A patch of protein surface that mixes arginines and glutamates with a tryptophan and several prolines poses an awkward chemical problem. A binder has to cover the nonpolar rings without stranding the charges beside them, because a charged group that loses its water needs a partner in return. The target here, a dinitrogenase iron-molybdenum cofactor biosynthesis domain-containing protein from Pyrobaculum, spreads just such a patch across its helices and loops.

The target sequence: MRILVPVEKPMGLESPISEEFGEAPYFAIVTDGGVQILTNEEVMRSFRHKWEAIVALKPDVVITKEIGRPAYQALRSRGVRIYLAEGATLKEVLEKLRRGELEEFPPELVHEPRHRH

The starting design, a helical minibinder of 67 residues: SEEEERQRRIAEIIIEGLRLIYSEEGKGLSEREKFALEDPLMTIAFNLLDPDIVDEIFEEQEKLAAQ

Backbone model:
């Protein structure tokens, strides 16, 4: 299972959760093998569109404080579960996910793309 | 080209579906219901269309949601 979480700093499990998704400085990819943290540039540079780059990471789960409509719909079309982040650190949100304590990301909080052509 | 025209025709059908959702016919729908109707349309787009054309559909969707 691949869990994608936007983070503010590359501090492994202690990484603070980002307030941004598409503009997050880093993305944590959590698997059975551990935590891999990529910069925004590493994720985005091979793609013309942010939603395309996010989908290419092939997450099964996304945990985030915010998300734009293109990424939201692209992930949902692939059966990705999207949860609202509750917690300050990567470790905290992963613990809550494991305990079934996270809510699905509410559609009412999905926003339009901030970046216009 | 013939493929490009085919993709544009598919995109138009998807956009017409989105326009219906955001028209008077859809005004009683909750946000959750709108996303549920949009999901199959966007699934078609993701499977059949070039990413650049899919992004154009997102741009139209943004305009519709802002009206």
């Amino acid at each position: 299972m691949r869990i994608l979480v936007p983070v503010e700093k590359p501090m492994g499990l202690e990484s603070p959760i980002s307030e941004e998704f598409g503009e997050a400085p880093y993305f944590a990819i959590v698997t059975d093998g551990g935590v891999q943290i990529l910069t925004n540039e590493e994720v985005m540079r091979s793609f013309r569109h942010k939603w395309e780059a996010i989908v290419a990471l092939k997450p099964d789960v996304v945990i985030t404080k915010e998300i734009g409509r293109p990424a939201y719909q692209a992930l949902r079309s692939r059966g990705v579960r999207i949860y609202l982040a509750e917690g300050a650190t990567l470790k905290e949100v992963l613990e809550k996910l494991r305990r079934g304590e996270l809510e699905e990301f509410p559609p009412e909080l999905v926003h339009e793309p901030r970046h216009r052509h | 080209s013939e493929e490009e025209e085919r993709q544009r025709r598919i995109a138009e059908i998807i956009i017409e579906g989105l326009r219906l959702i955001y028209s008077e016919e859809g005004k009683g729908l909750s946000e959750r219901e709108k996303f549920a109707l949009e999901d199959p349309l966007m699934t078609i787009a993701f499977n059949l269309l070039d990413p650049d054309i899919v992004d154009e559909i997102f741009e139209e969707q943004e305009k519709l949601a802002a009206q």

All structures here, and all verdicts on whether an edit strengthens, weakens or preserves binding, are computed rather than measured.

The binder starts out meeting the target mainly through its second and third helices. On helix 2, Glu38 and Asp39 form salt bridges with the target's Arg69 and Arg76, respectively. The binder's Phe46, joined by Pro51, Val54 and Phe58 from helix 3, settles around the target's Trp51. Each trial edits the running best and is compared with it.

Trial 1 combines Phe46Pro, Asp52Gly, Phe58Met and Glu62Asp, and predicted affinity falls sharply. Before the edits, binder Phe46 lies against the target's Trp51, Gln73, Ala74 and Ser77, while binder Phe58 covers Trp51, Pro70 and Gln73. The binder's Asp52 pairs with target Arg48, and its Glu62 rests on target Pro113. The variant cannot be placed reliably, so its contacts are unknown. Proline removes an aromatic ring and may distort helix 2, but any of these edits could share the blame.

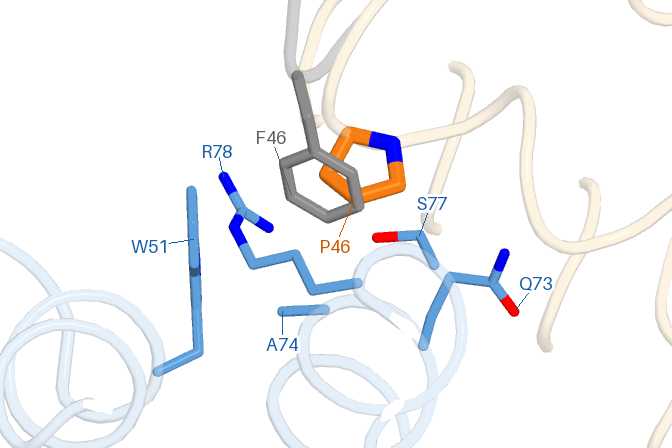
Phe46Pro beside target Trp51, Gln73, Ala74 and Ser77, with the old side chain in gray, the new one in orange and the target's residues in blue. In every panel, a dashed line is a polar contact in that particular model; the text follows the consensus of the predictions, so the two can differ.

Trial 2 makes Glu31Lys on helix 2, which comes out ahead in the prediction. The glutamate only grazes the target's Arg69, Pro107 and Glu108. The lysine lies along Pro107 and Glu108 and donates a hydrogen bond to the backbone of target Val110. Its longer reach probably helps, as may removing a negative charge near Glu108. Lys31 joins the running best.

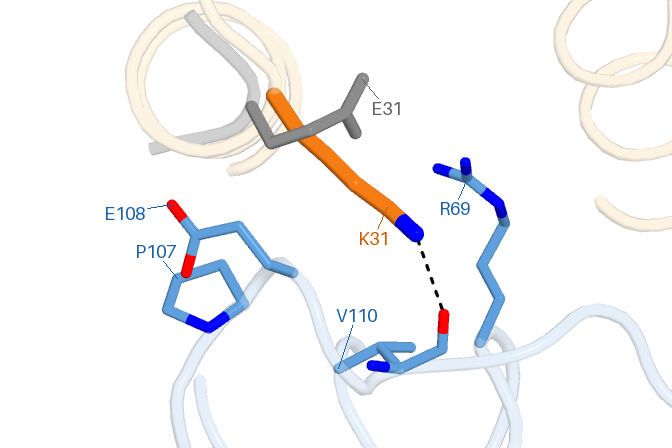
Glu31Lys with target Arg69, Pro107, Glu108 and Val110.

In trial 3, Glu38His is strongly disfavored by the calculation. Binder Glu38 makes a salt bridge to target Arg69 and a hydrogen bond to target Gln73, whereas the histidine variant has no trustworthy binding arrangement. Histidine is bulkier and mostly neutral, so it is likely a poor substitute for a carboxylate facing an arginine. Glu38 stays.

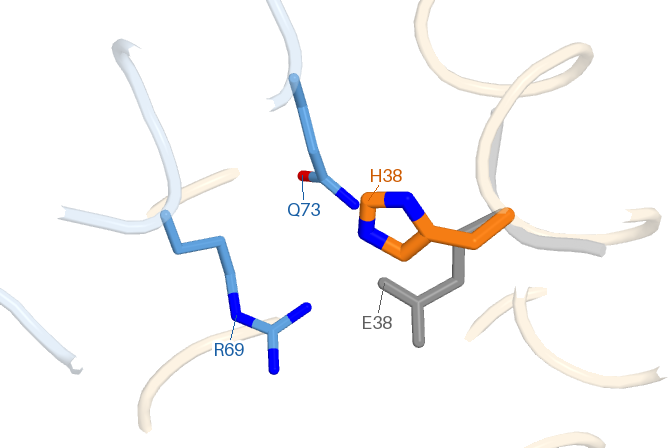
Glu38His, laid onto the earlier design's pose, with target Arg69 and Gln73.

Trial 4 puts Asp52Leu near the start of helix 3, and predicted affinity decreases steeply. The aspartate sits against target Arg48, pairs with its charge and hydrogen bonds to target His49. With leucine, the model finds no dependable placement. A hydrocarbon side chain can supply neither polar interaction, which suggests that this target loop needs a polar, preferably acidic, partner. The edit is dropped.

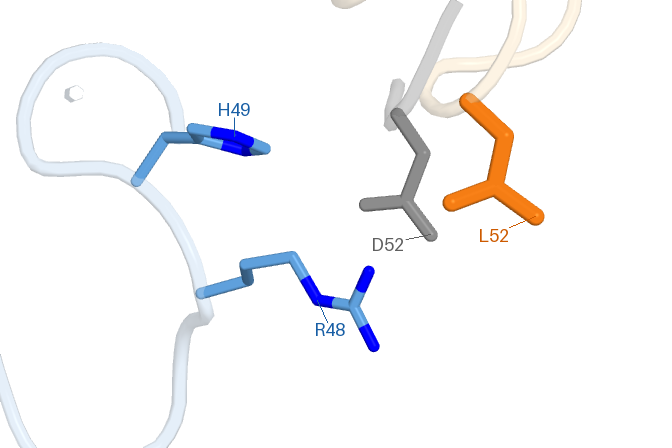
Asp52Leu next to target Arg48 and His49.

Trial 5 brings together Lys34Arg, Met42Phe, Asp55Ser and Ile57Val, and the set underperforms badly in silico. Binder positions 34 and 57 have no lasting contact with the target before or after. Phe42 presses on target Gln73, which the methionine only brushes, and Ser55 keeps the aspartate's hydrogen bonds to target His49 and Trp51. Elsewhere, binder Tyr22 loses its hydrogen bond to target Arg69, and target Gln73 loses its packing with binder Phe35 and its hydrogen bond with binder Glu38. The new ring may disturb that network, though no edit is tested alone. None is kept.

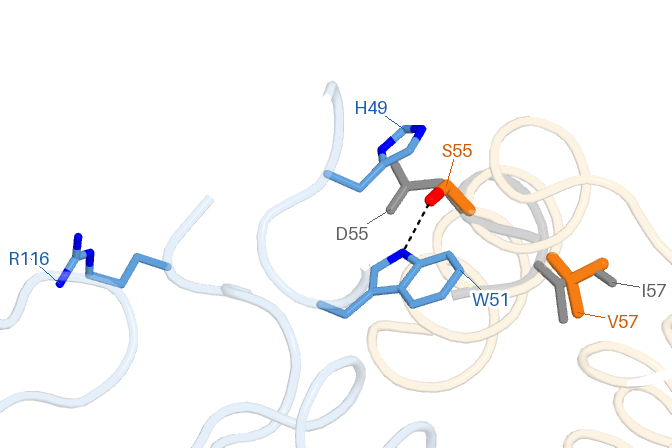
Asp55Ser and Ile57Val with target His49, Trp51 and Arg116.

With Gln61Leu on helix 3, trial 6 comes out far behind in the prediction. Both side chains lean on target Arg69, but leucine gives up the hydrogen bond to target Gln73. Binder Phe35 also slips off Gln73, while binder Lys31 gains a hydrogen bond to the backbone of target Glu108. A plausible reading is that a greasy, branched group sits poorly among these polar neighbors. The running best is unchanged.

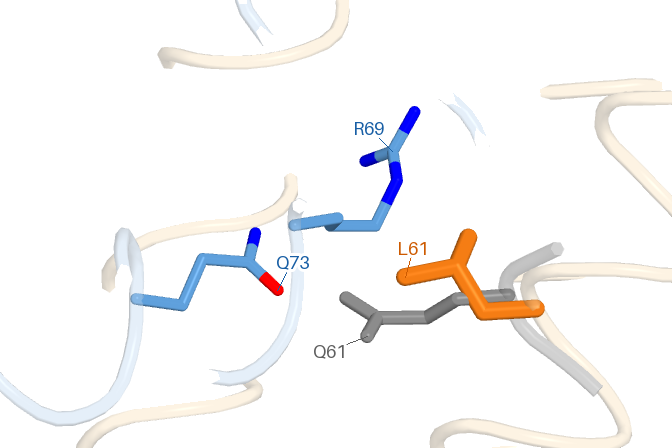
Gln61Leu alongside target Arg69 and Gln73.

Trial 7 is Phe58Tyr, and predicted affinity falls a long way. In the running best, the phenylalanine nestles against target Trp51 and Pro70; the tyrosine variant's position on the target is uncertain. The only addition is a hydroxyl, which may lack room or a hydrogen bonding partner in this nonpolar spot. The tyrosine is discarded.

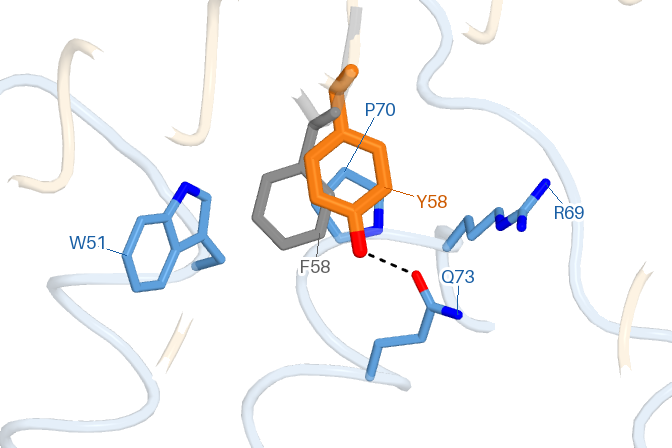
Phe58Tyr among target Trp51, Arg69, Pro70 and Gln73.

Trial 8 combines Met42His, Phe46Trp, Asp55Val and Glu62His, a set heavily disfavored by the calculation. No credible complex emerges, leaving only the old contacts to reason from. Tryptophan may be too large for the space binder Phe46 fills between target Trp51 and Ser77, and valine cannot reproduce binder Asp55's hydrogen bonds to target His49 and Trp51. The histidines replace residues that skim target Gln73 and rest on target Pro113. These effects cannot be separated, and the set is rejected.

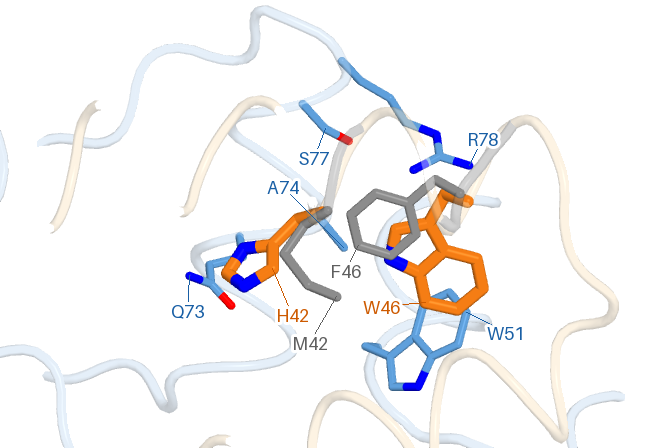
Phe46Trp and Met42His, laid onto the earlier design's pose, with target Trp51, Gln73, Ala74 and Ser77.

In trial 9 the edit is Asp39Glu, and predicted affinity rises. Both acids form a salt bridge with target Arg76, but glutamate, longer by a methylene, also lies against the arginine. That added contact seems to outweigh binder Phe35 losing touch with target Gln73. Glu39 is carried forward with Lys31.

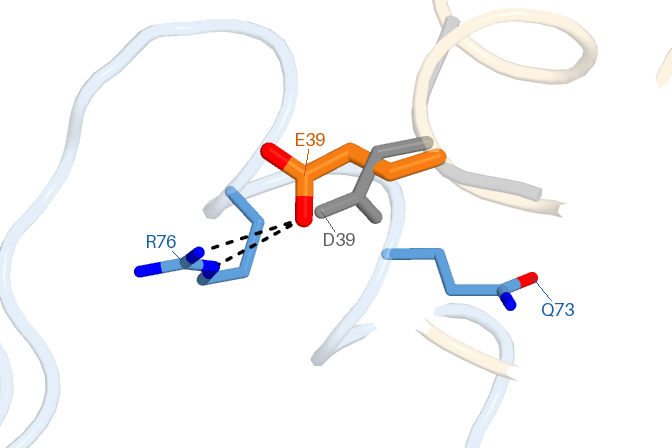
Asp39Glu with target Gln73 and Arg76.

Trial 10 makes Lys63Arg on helix 3, and predicted affinity holds about steady. Neither residue keeps up any contact with the target, and the charge is conserved, so the interface presumably has little to respond to. Lys63 remains.

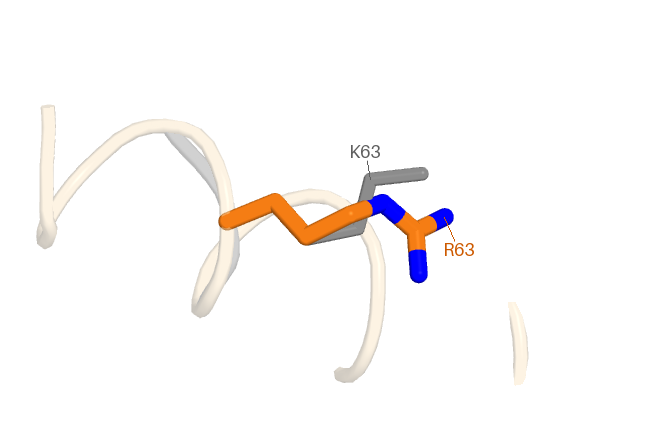
Lys63Arg, with no target residue near enough to be drawn.

Val54Ile, in trial 11, comes out roughly level in the prediction. Valine and isoleucine both sit against target Trp51, so the extra carbon appears to be tolerated without adding anything useful. The running best keeps valine.

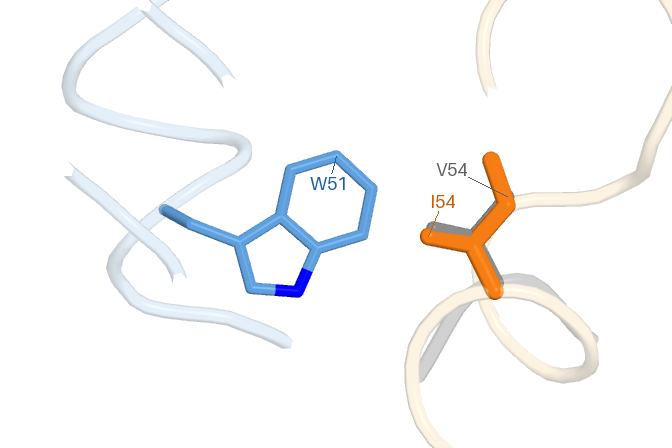
Val54Ile beside target Trp51.

Trial 12 brings together Phe35Leu, Asp55Gln, Phe58Leu and Gln61Glu, and the set outperforms the running best in silico. Binder Phe35 spans target Arg69, Tyr72, Pro107 and Val110, whereas Leu35 touches only Pro107. Binder Gln55 still lies against target His49 and hydrogen bonds to Trp51, though the hydrogen bond to His49 goes. Binder Leu58 keeps target Trp51 and Pro70 but leaves Gln73. Binder Glu61 preserves the glutamine's contacts and adds a salt bridge to target Arg69. That bridge is a tempting explanation, but the gain belongs to the group, and all four edits are carried forward.

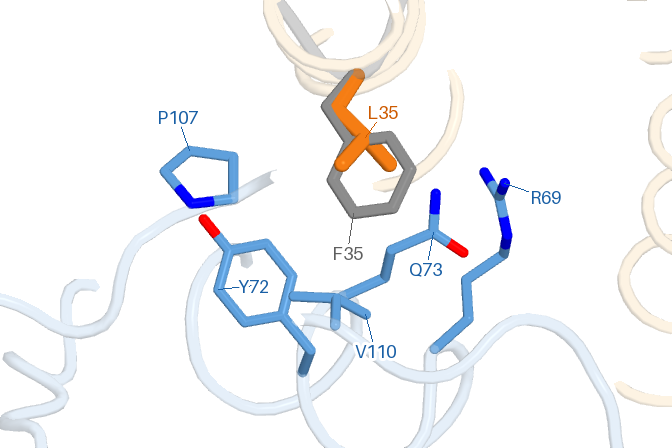
Phe35Leu with target Arg69, Tyr72, Gln73, Pro107 and Val110.

Trial 13 makes Leu35Tyr, and predicted affinity decreases greatly. Beyond the leucine's contact with target Pro107, tyrosine reaches Val110 and Arg69 and hydrogen bonds to the latter. Meanwhile, binder Glu39 no longer lies against target Arg76, and binder Glu61 loses its hydrogen bond to target Gln73. The local gains may come at the expense of the wider fit. Leu35 stays.

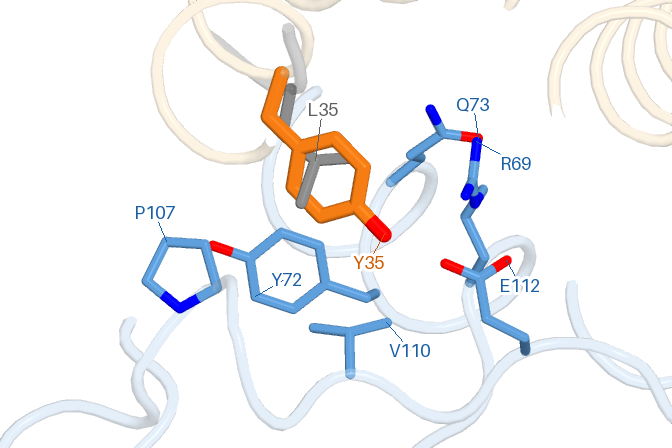
Leu35Tyr among target Arg69, Tyr72, Pro107 and Val110.

Trial 14, Leu35Val, lands far behind in the prediction. Valine touches target Pro107 just as leucine does, so the contacts do not explain the result. Its shorter reach or weaker tendency to form a helix could matter. Leucine is retained.

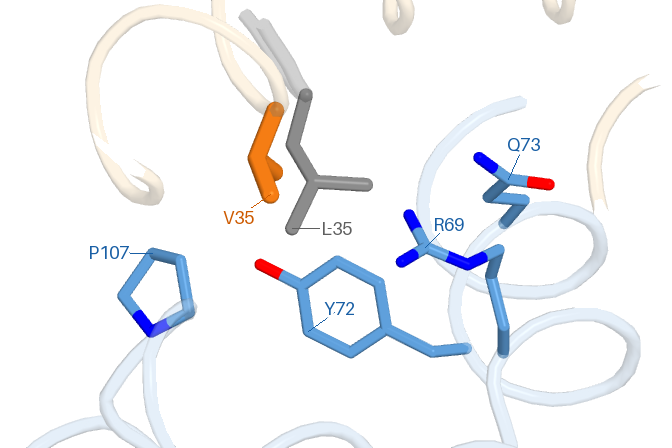
Leu35Val with target Arg69, Tyr72, Gln73 and Pro107.

In trial 15, Val54Lys underperforms by a wide margin in silico. Lysine still meets target Trp51, but the surroundings shift: binder Thr43, Phe46 and Pro51 lose contact with target Ser77, Gln73 and Trp51, respectively. Binder Met42 and Leu58 move onto Gln73, and binder Lys31 ends up near the like charge of target Arg69. Since isoleucine is tolerated here, the likely problem is a long, charged side chain in a nonpolar cluster. Val54 stays.

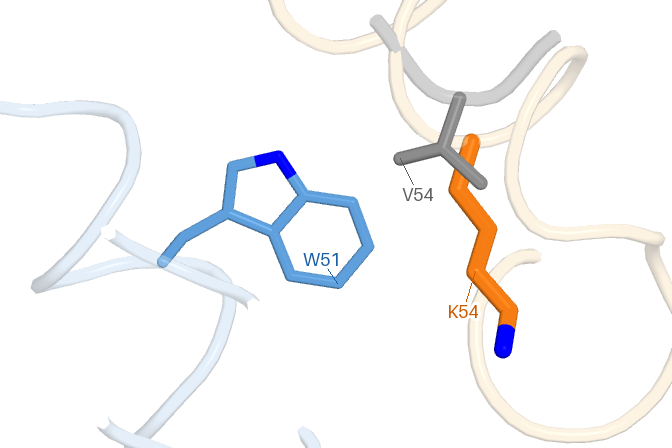
Val54Lys beside target Trp51.

Trial 16 is Glu61Asn, and predicted affinity is essentially unchanged. Asparagine gives up the salt bridge to target Arg69 and the hydrogen bond to target Gln73, scarcely reaching either residue. Neither interaction therefore looks essential in this design, which cautions against crediting Glu61 for trial 12. Read alongside the earlier leucine, this suggests that polarity matters more here than a particular bond. Glu61 remains.

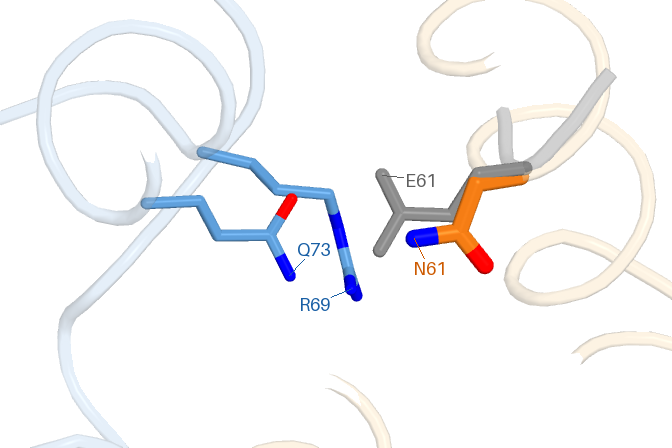
Glu61Asn with target Arg69 and Gln73.

The overall best is the design from trial 12, which comes out far ahead of the start in the prediction and has a confidently modelled interface. It carries Glu31Lys, Phe35Leu, Asp39Glu, Asp55Gln, Phe58Leu and Gln61Glu.

Its sequence: SEEEERQRRIAEIIIEGLRLIYSEEGKGLSKREKLALEEPLMTIAFNLLDPDIVQEILEEEEKLAAQ

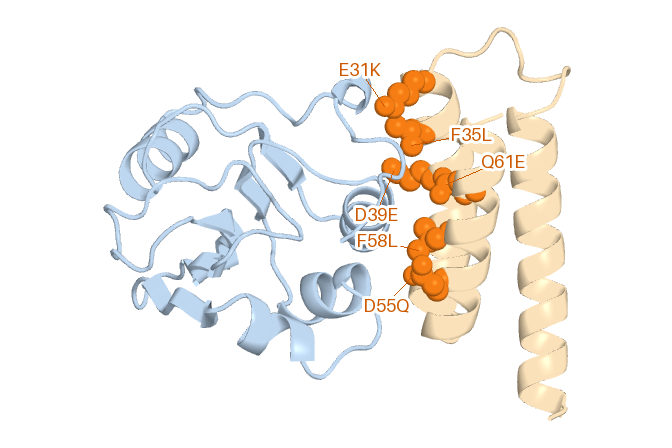
The whole final complex, with the target in pale blue, the binder in pale orange and the side chains that differ from the start as orange spheres.

Against this target, the predictions favor a nonpolar cluster around Trp51, flanked by acids that meet the arginines. On the binder, that means Phe46 and Pro51, valine or isoleucine at 54, and leucine or phenylalanine at 58. Binder Glu38 serves target Arg69 and binder Asp52 serves target Arg48, while glutamate at 39 suits target Arg76 better than aspartate does.

The calculations also favor a binder lysine at 31, reaching the target backbone around Glu108 and Val110, and leucine over tyrosine or valine at 35. Binder position 55 hydrogen bonds to target Trp51 in the favored designs, and 61 accepts several polar side chains. What they disfavor is replacing the acids at 38 or 52, adding a charge at 54 or a hydroxyl at 58, and putting leucine at 61.